# Nanobody design against a bacterial Rieske domain-containing protein

Target: MSFTPVLPRDDLRDGDMRSVHVDGRGVLIVRFNGEVYAYEDRCAHQGVPLSEGTLHGYVLACRAHEWLFDVRNGQGINPALAFLRRFPVKIEDGQVLVDVGAPAA

Starting nanobody, numbered sequentially along the chain: DVQLVESGGGVVQPGGSLRLSCVASGYSDSYIFMGWYRQAPGKEREKVAHINIFGSTYYADSAKGRFTISRDESKNTVYLQMNSLRPEDTAAYYCRAVAFEDITDYWGQGTLVTVSS

A model of the two together, with the target as the first chain:
Amino acid sequence: MSFTPVLPRDDLRDGDMRSVHVDGRGVLIVRFNGEVYAYEDRCAHQGVPLSEGTLHGYVLACRAHEWLFDVRNGQGINPALAFLRRFPVKIEDGQVLVDVGAPAA
Amino acid sequence: DVQLVESGGGVVQPGGSLRLSCVASGYSDSYIFMGWYRQAPGKEREKVAHINIFGSTYYADSAKGRFTISRDESKNTVYLQMNSLRPEDTAAYYCRAVAFEDITDYWGQGTLVTVSS
């Protein structure tokens, strides 16, 4: 396990998302209500990048706005049994750090 | 609390059209999605169509090409335009809405659609 700095926290406002690459992996960084979340940039629906979708508050729609996810916990809203692969996140010295080597929870 | 009130059901001949309406009122003014389900006698309830908070629509295979969902966001109203109706479309049609505030499901009481053969 190792945390990699990926972007300054203040480059991301609430309701924003950003795609970054860490060790060859696409990672979606999302900020909502002051909290930052990281997920594999891959939709459970056919594996398309989540960064190609849209975000409204905590609701993330993957491309074509068909599958909806709650970015606070990675759980599907519709369909409810879908989920996103979440990565651990921490904030250090104003930087968002992500551990892409952590096991899926 | 949120209340959903459906209207527009009735009896129609095969090939006819009906327009269903669902009005949401209550504490929520924002919905992750609103949509229509139906249940025929002796069958399980099935999704027909929905429109989500982004304006994107979904249709079950049985509805594609014949039904159109739309929403008037300023009135919290969703519509289902049903064309080329078949006897197999006979069912109670239920409105469903999911509130943005807490991902809570709300259901209407249903409106009956009968397509006479």

Nothing here is measured in an assay; all structures and effects on binding are a model's predictions.

## The CDR2 and CDR3 loops

How would S56->I + I103->P change the binder's engagement with the target? Predicted engagement weakens. In CDR2, S56 hydrogen-bonds to the backbone of target H65, which isoleucine's side chain cannot do. In CDR3, I103 rests against target Y58 and I77, whereas proline only grazes target Y58, D70 and R72. Either loss could matter.

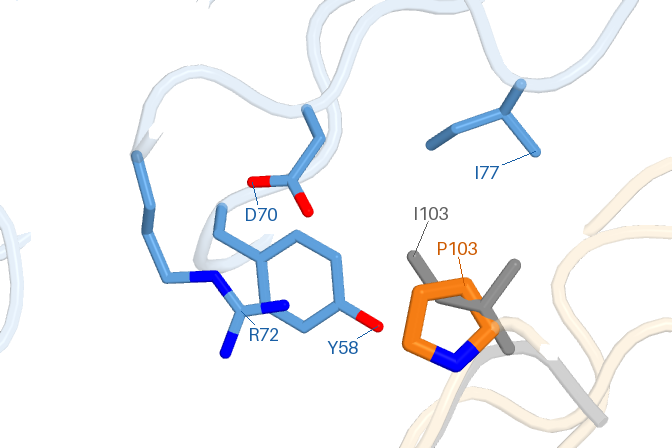
I103->P near target Y58, D70, R72 and I77, with the old side chain gray, the new one orange and target residues blue. Each close-up shows one of several predicted models, with close polar atoms joined by dashes; the text goes by what most predictions agree on, which may be fewer bonds.

Is Y58->N + F100->Y likely to make the binder stickier? Yes, it is predicted to be stickier, and this becomes the running best. Binder position 58, in CDR2, makes no lasting contact either way. In CDR3, Y100 gives up phenylalanine's contact with target H56 but keeps the packing on target Y58 and V59 and its own backbone's hydrogen bond to target Y58. It also bonds to that residue's backbone, plausibly through the added hydroxyl.

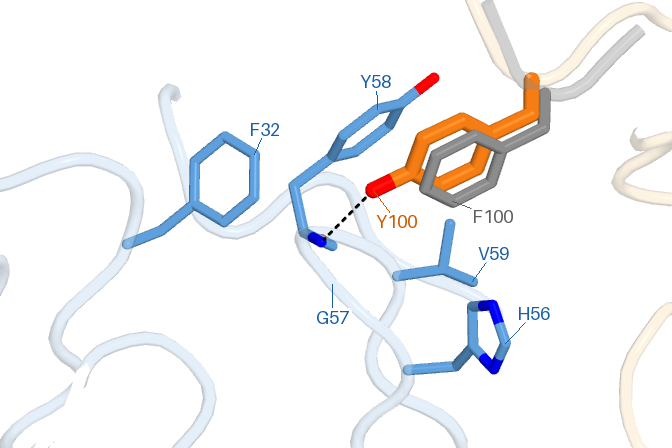
F100->Y beside target H56, G57, Y58 and V59.

Does I32->M + I53->Y + Y100->W make the binder bind better? No, predicted binding is far worse, with no reliable placement on the target. In the running best, I32 in CDR1 lies against target Y58, V59 and I77, and I53 in CDR2 against target H56. Longer or bulkier replacements may not fit, and tryptophan lacks Y100's hydroxyl.

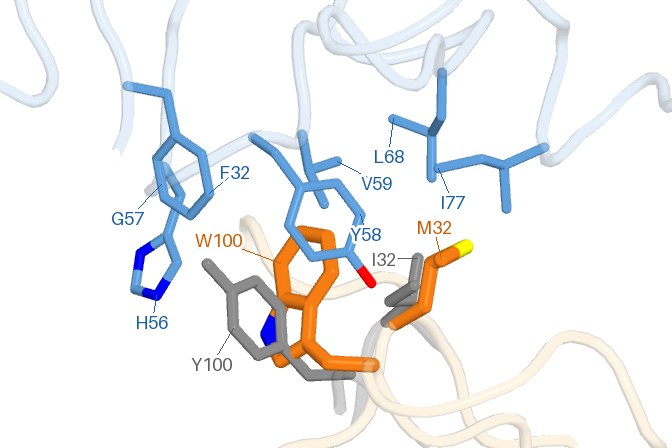
Y100->W and I32->M, overlaid on the earlier pose, near target Y58, V59 and I77.

What would S56->R + I103->L do to engagement? It is predicted to stay about the same, so neither change is kept. Arginine reaches target E66, but binder positions 52 and 56 both lose their hydrogen bonds to the target H65 backbone. Leucine holds on to target Y58 and I77 while losing D70. Gains and losses may cancel.

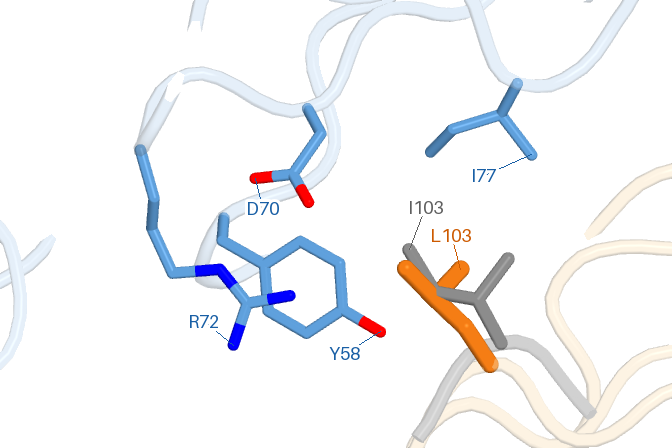
I103->L near target Y58, D70 and I77.

## CDR1 and its neighboring loops

Would I32->F + F33->P + Y100->F make the binder stickier? No, it is expected to be far less sticky, and no dependable complex emerges. The starting design tolerates F100, which casts suspicion on CDR1. A ring may crowd the space I32 fills, while proline removes the ring that meets target N78 and constrains the backbone.

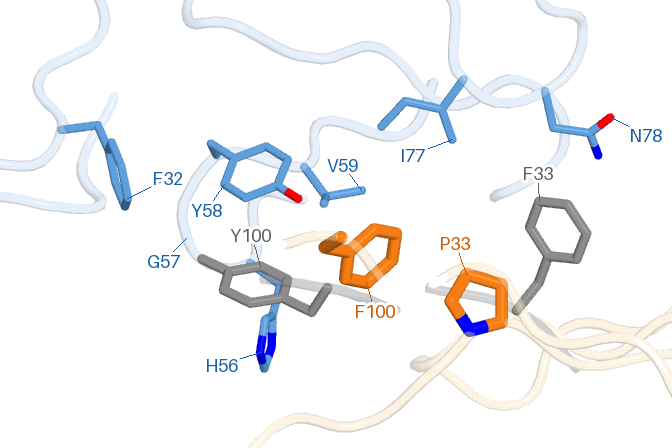
Y100->F and F33->P, overlaid on the earlier pose, near target Y58, V59 and N78.

Does I32->M + F54->R + A99->Y improve binding? No, predicted binding falls sharply and the pose becomes uncertain. F54 in CDR2 nestles among target T54, L55, H56, V59, A61, H65 and L68, a largely nonpolar patch that probably suits a charge poorly. The other changes could contribute, since they disturb I32's packing and add bulk where A99 in CDR3 just brushes target Y58.

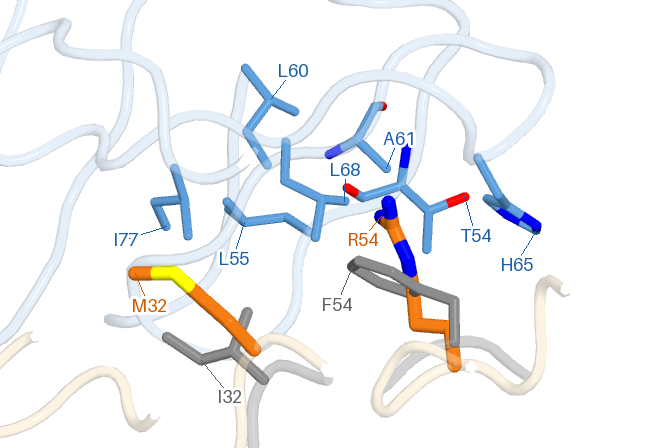
F54->R and I32->M, overlaid on the earlier pose, near target L55, A61, L68 and I77.

How would N52->D + I53->F + S56->H affect engagement? Modelled engagement weakens greatly, leaving no trustworthy pose. Binder N52 and S56 both hydrogen-bond to the target H65 backbone. Aspartate lacks asparagine's donor group, and the new rings may crowd CDR2 against target H56 and H65.

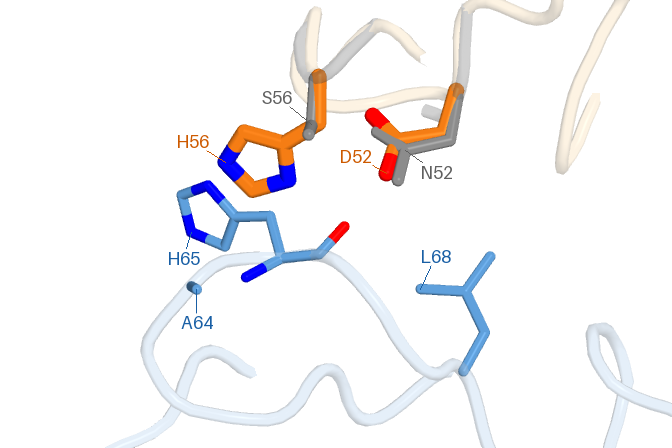
N52->D and S56->H, overlaid on the earlier pose, near target A64, H65 and L68.

Is M34->Q + S56->R + I103->L likely to add stickiness? No, the prediction is essentially unchanged, and the running best stands. Position 34 in CDR1 makes no stable contact before or after. R56 forms a salt bridge with target E66, and binder H50 hydrogen-bonds to target N78. Against that, the bonds to the target H65 backbone vanish and L103 retains only target I77.

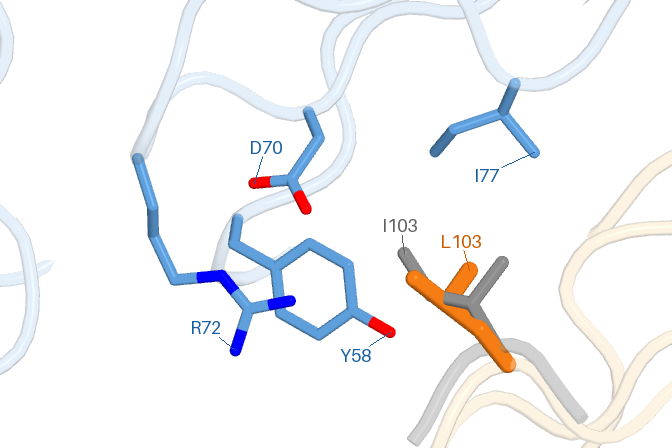
I103->L near target Y58, D70, R72 and I77.

Does F54->Y + S56->G help the binder bind? No, it is predicted to bind far worse, without a convincing pose. Tyrosine brings a hydroxyl into F54's mostly nonpolar surroundings, where it may find neither room nor a partner. Glycine removes the side chain that meets target H65 and may loosen the loop.

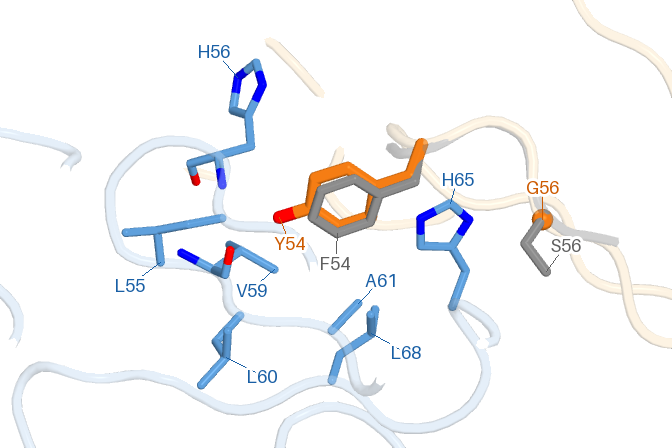
F54->Y and S56->G, overlaid on the earlier pose, near target L55, V59, H65 and L68.

How would I32->L + I103->T alter engagement? Predicted engagement drops steeply, and the model cannot place the binder with confidence. Both isoleucines touch target Y58 and I77. Moving the branch on one and shortening the other may undermine that shared patch from both sides.

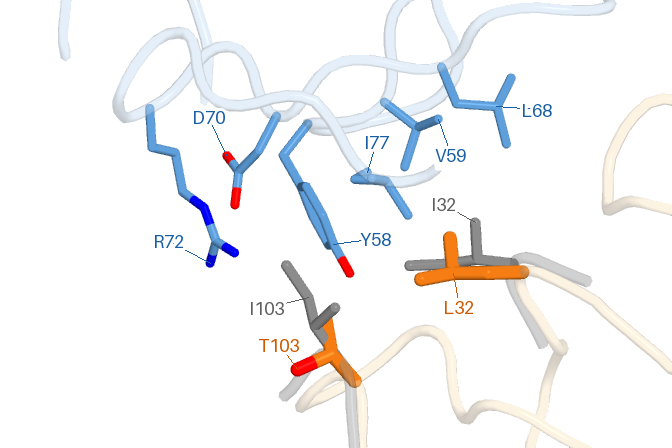
I32->L and I103->T near target Y58, V59, D70 and I77.

Would I32->L + E101->R leave the binder stickier? No, it is predicted to be less sticky. L32 stays against target V59 and I77 but lets go of target Y58, and R101 in CDR3 loses glutamate's faint touch on that same residue. Since L32 allows a pose here, it probably does not explain the previous collapse alone.

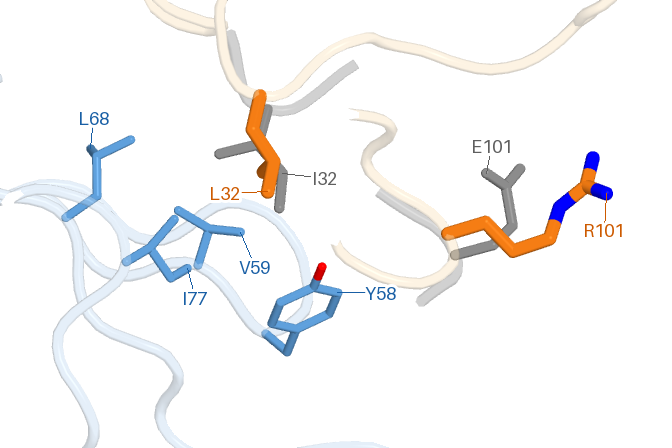
I32->L and E101->R near target Y58, V59 and I77.

Does F33->L + A99->S + Y100->R give better binding? No, computed binding is far worse and no pose is reliable. Arginine is a likely poor substitute for the ring that packs and hydrogen-bonds at target Y58. However, the binder's contact with target N78 through F33 and its light touch through A99 are altered too, so the blame cannot be assigned.

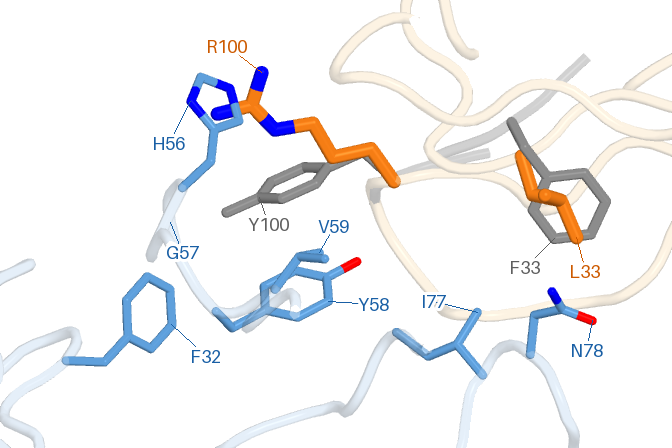
Y100->R and F33->L near target Y58, V59 and N78.

What would F54->L + S56->E do to engagement? It weakens greatly in the prediction, with no settled pose. Leucine is nonpolar but may not cover the patch as F54's flat ring does. Glutamate replaces the serine at target H65 with a negative charge that target E66 could repel.

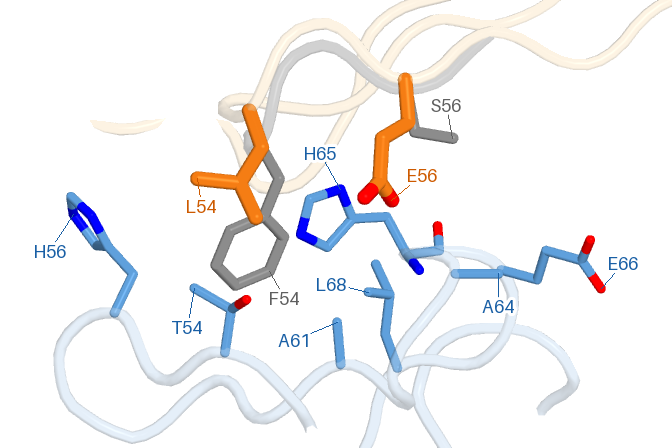
F54->L and S56->E, overlaid on the earlier pose, near target A61, H65, E66 and L68.

## Around target H56, E66 and D70

Is S30->E + I103->Q likely to make the binder stickier? Yes, predicted stickiness rises, and both changes enter the running best. S30 in CDR1 has no steady partner, but the longer glutamate packs against target H56 and hydrogen-bonds to it. Q103 exchanges packing on target Y58, D70 and I77 for a hydrogen bond to D70, whose carboxylate suits an amide donor. Either new bond, or both, could explain the gain.

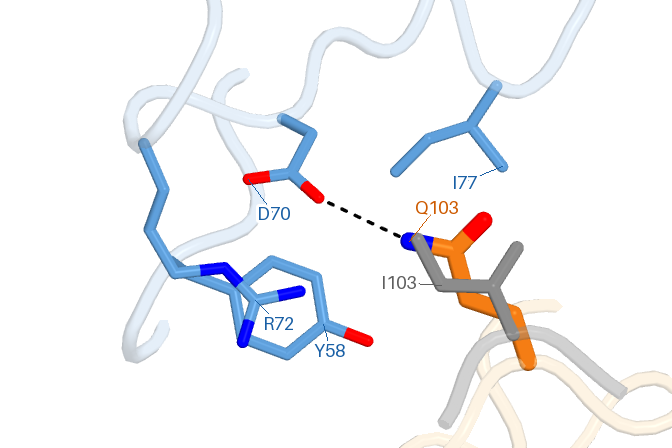
I103->Q near target Y58, D70, R72 and I77.

Does I53->L + F54->W make the binder bind better? No, predicted binding is far worse. L53 still meets target H56, but W54 loses target T54 and L55, and binder E30 comes away from target H56. The larger ring may shift the loops. New contacts from binder I32 to target Y58 and binder N52 to target E66 do not compensate.

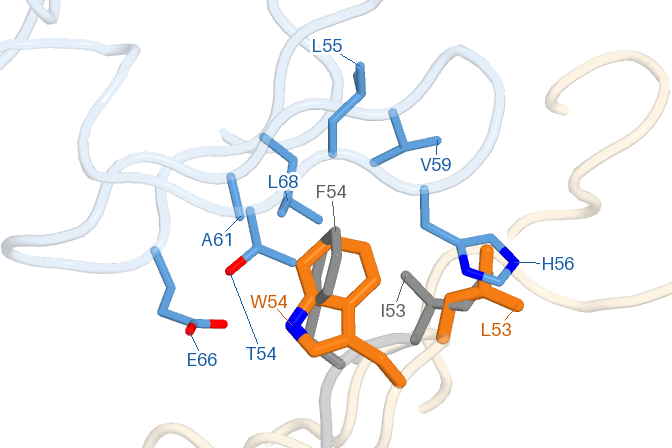
F54->W and I53->L near target T54, L55, H56 and V59.

How would F54->W + S56->G change engagement? Modelled engagement is much weaker. Tryptophan keeps target T54 and L55 this time but loses L68, while glycine leaves target H65 and only skims E66. Binder I32, F33 and H50 gain contacts with target Y58, L68 and N78, respectively, so the contacts do not readily explain so large a drop.

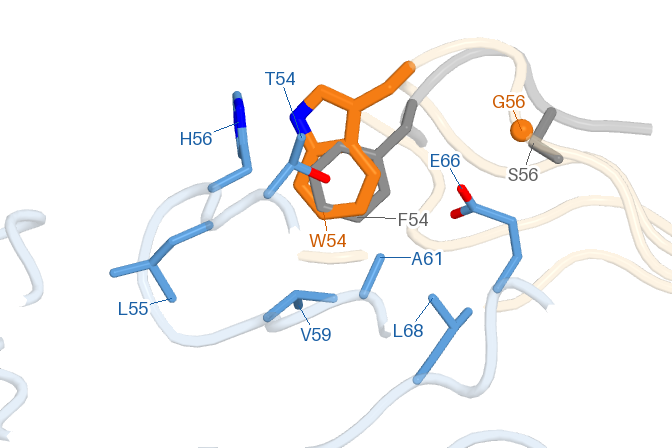
F54->W and S56->G near target L55, V59, E66 and L68.

Would E30->H + Q103->Y make the binder stickier? No, it is expected to be far less sticky. H30 preserves the packing and hydrogen bond at target H56, though without glutamate's negative charge. Y103 abandons target D70 to pack on target I77 and bond to its backbone. Binder I32 loses target I77, while binder F33 gains it along with target L68. The missing D70 bond or the reshuffled packing may be costly.

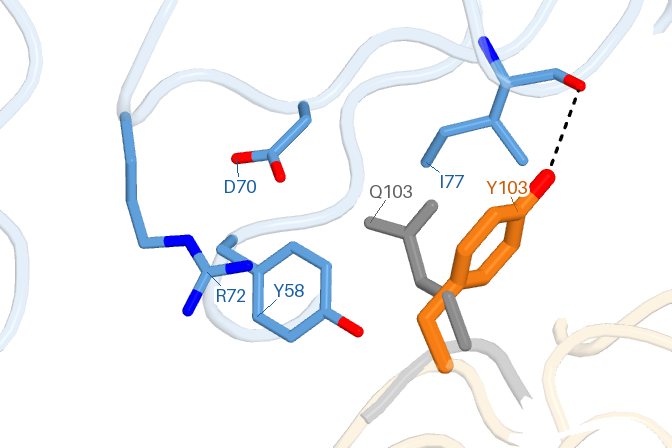
Q103->Y near target Y58, D70 and I77.

Does N52->G + F54->W improve binding? No, predicted binding is far worse, and the pose is in doubt. Glycine removes the side chain that bonds to the target H65 backbone. Every variant with W54 fares far worse, suggesting that it is too bulky, although it never appears alone.

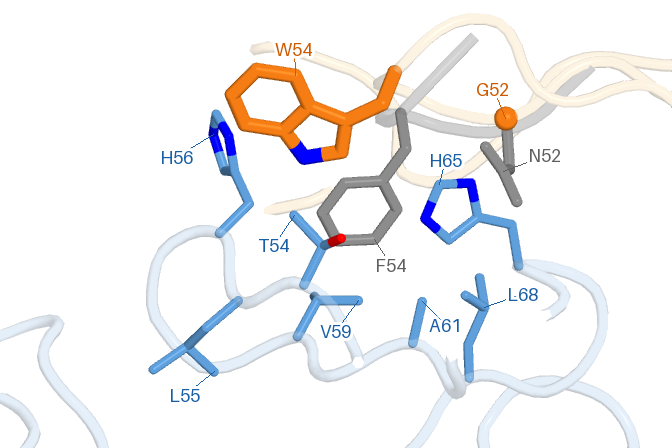
F54->W and N52->G, overlaid on the earlier pose, near target V59, A61, H65 and L68.

How would F33->I + S56->R + V98->L affect engagement? Predicted engagement strengthens, and all are kept in the running best. F33 by now only grazes target I77 and N78, whereas the branched I33 settles against target L68 and N78. R56 trades target H65 for E66, and L98 in CDR3 lightly reaches target I77, where valine has no steady contact. Binder I32 also regains target Y58. Earlier R56 variants bring no gain, so improved nonpolar packing is a plausible explanation.

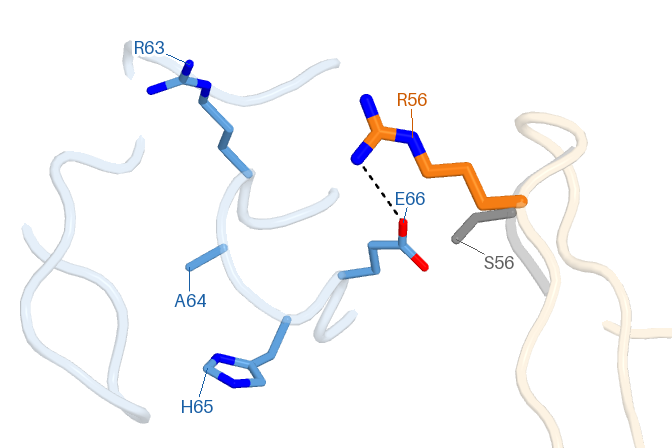
S56->R near target R63, A64, H65 and E66.

## The whole interface

The best design overall carries S30->E + F33->I + S56->R + Y58->N + V98->L + F100->Y + I103->Q. It is predicted to bind far better than the start, with a confidently modelled interface.

Its sequence is: DVQLVESGGGVVQPGGSLRLSCVASGYSDEYIIMGWYRQAPGKEREKVAHINIFGRTNYADSAKGRFTISRDESKNTVYLQMNSLRPEDTAAYYCRALAYEDQTDYWGQGTLVTVSS

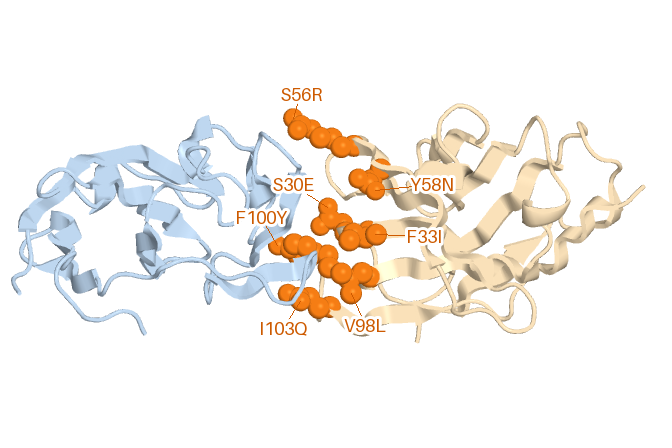
The final complex, with the target pale blue, the binder pale orange and side chains that differ from the start as orange spheres.

The predictions favor a nonpolar core: binder F54 on target T54, L55, H56, V59, A61 and L68, binder I32 on target Y58, V59 and I77, and binder I53 on target H56. A branched side chain at binder position 33 extends this packing to target L68 and N78.

Around that core, they favor side chains that can reach polar partners: Y100, whose ring packs and hydrogen-bonds at target Y58, E30 for target H56, and Q103 for target D70. Position 56 accepts serine by target H65 or arginine by target E66.

They argue against replacing binder F54, I32 or I53, swapping Y100 for tryptophan or arginine, putting glycine at 52 or 56, and using proline, threonine or tyrosine at 103. Every round combines changes, so these preferences are inferences rather than isolated effects.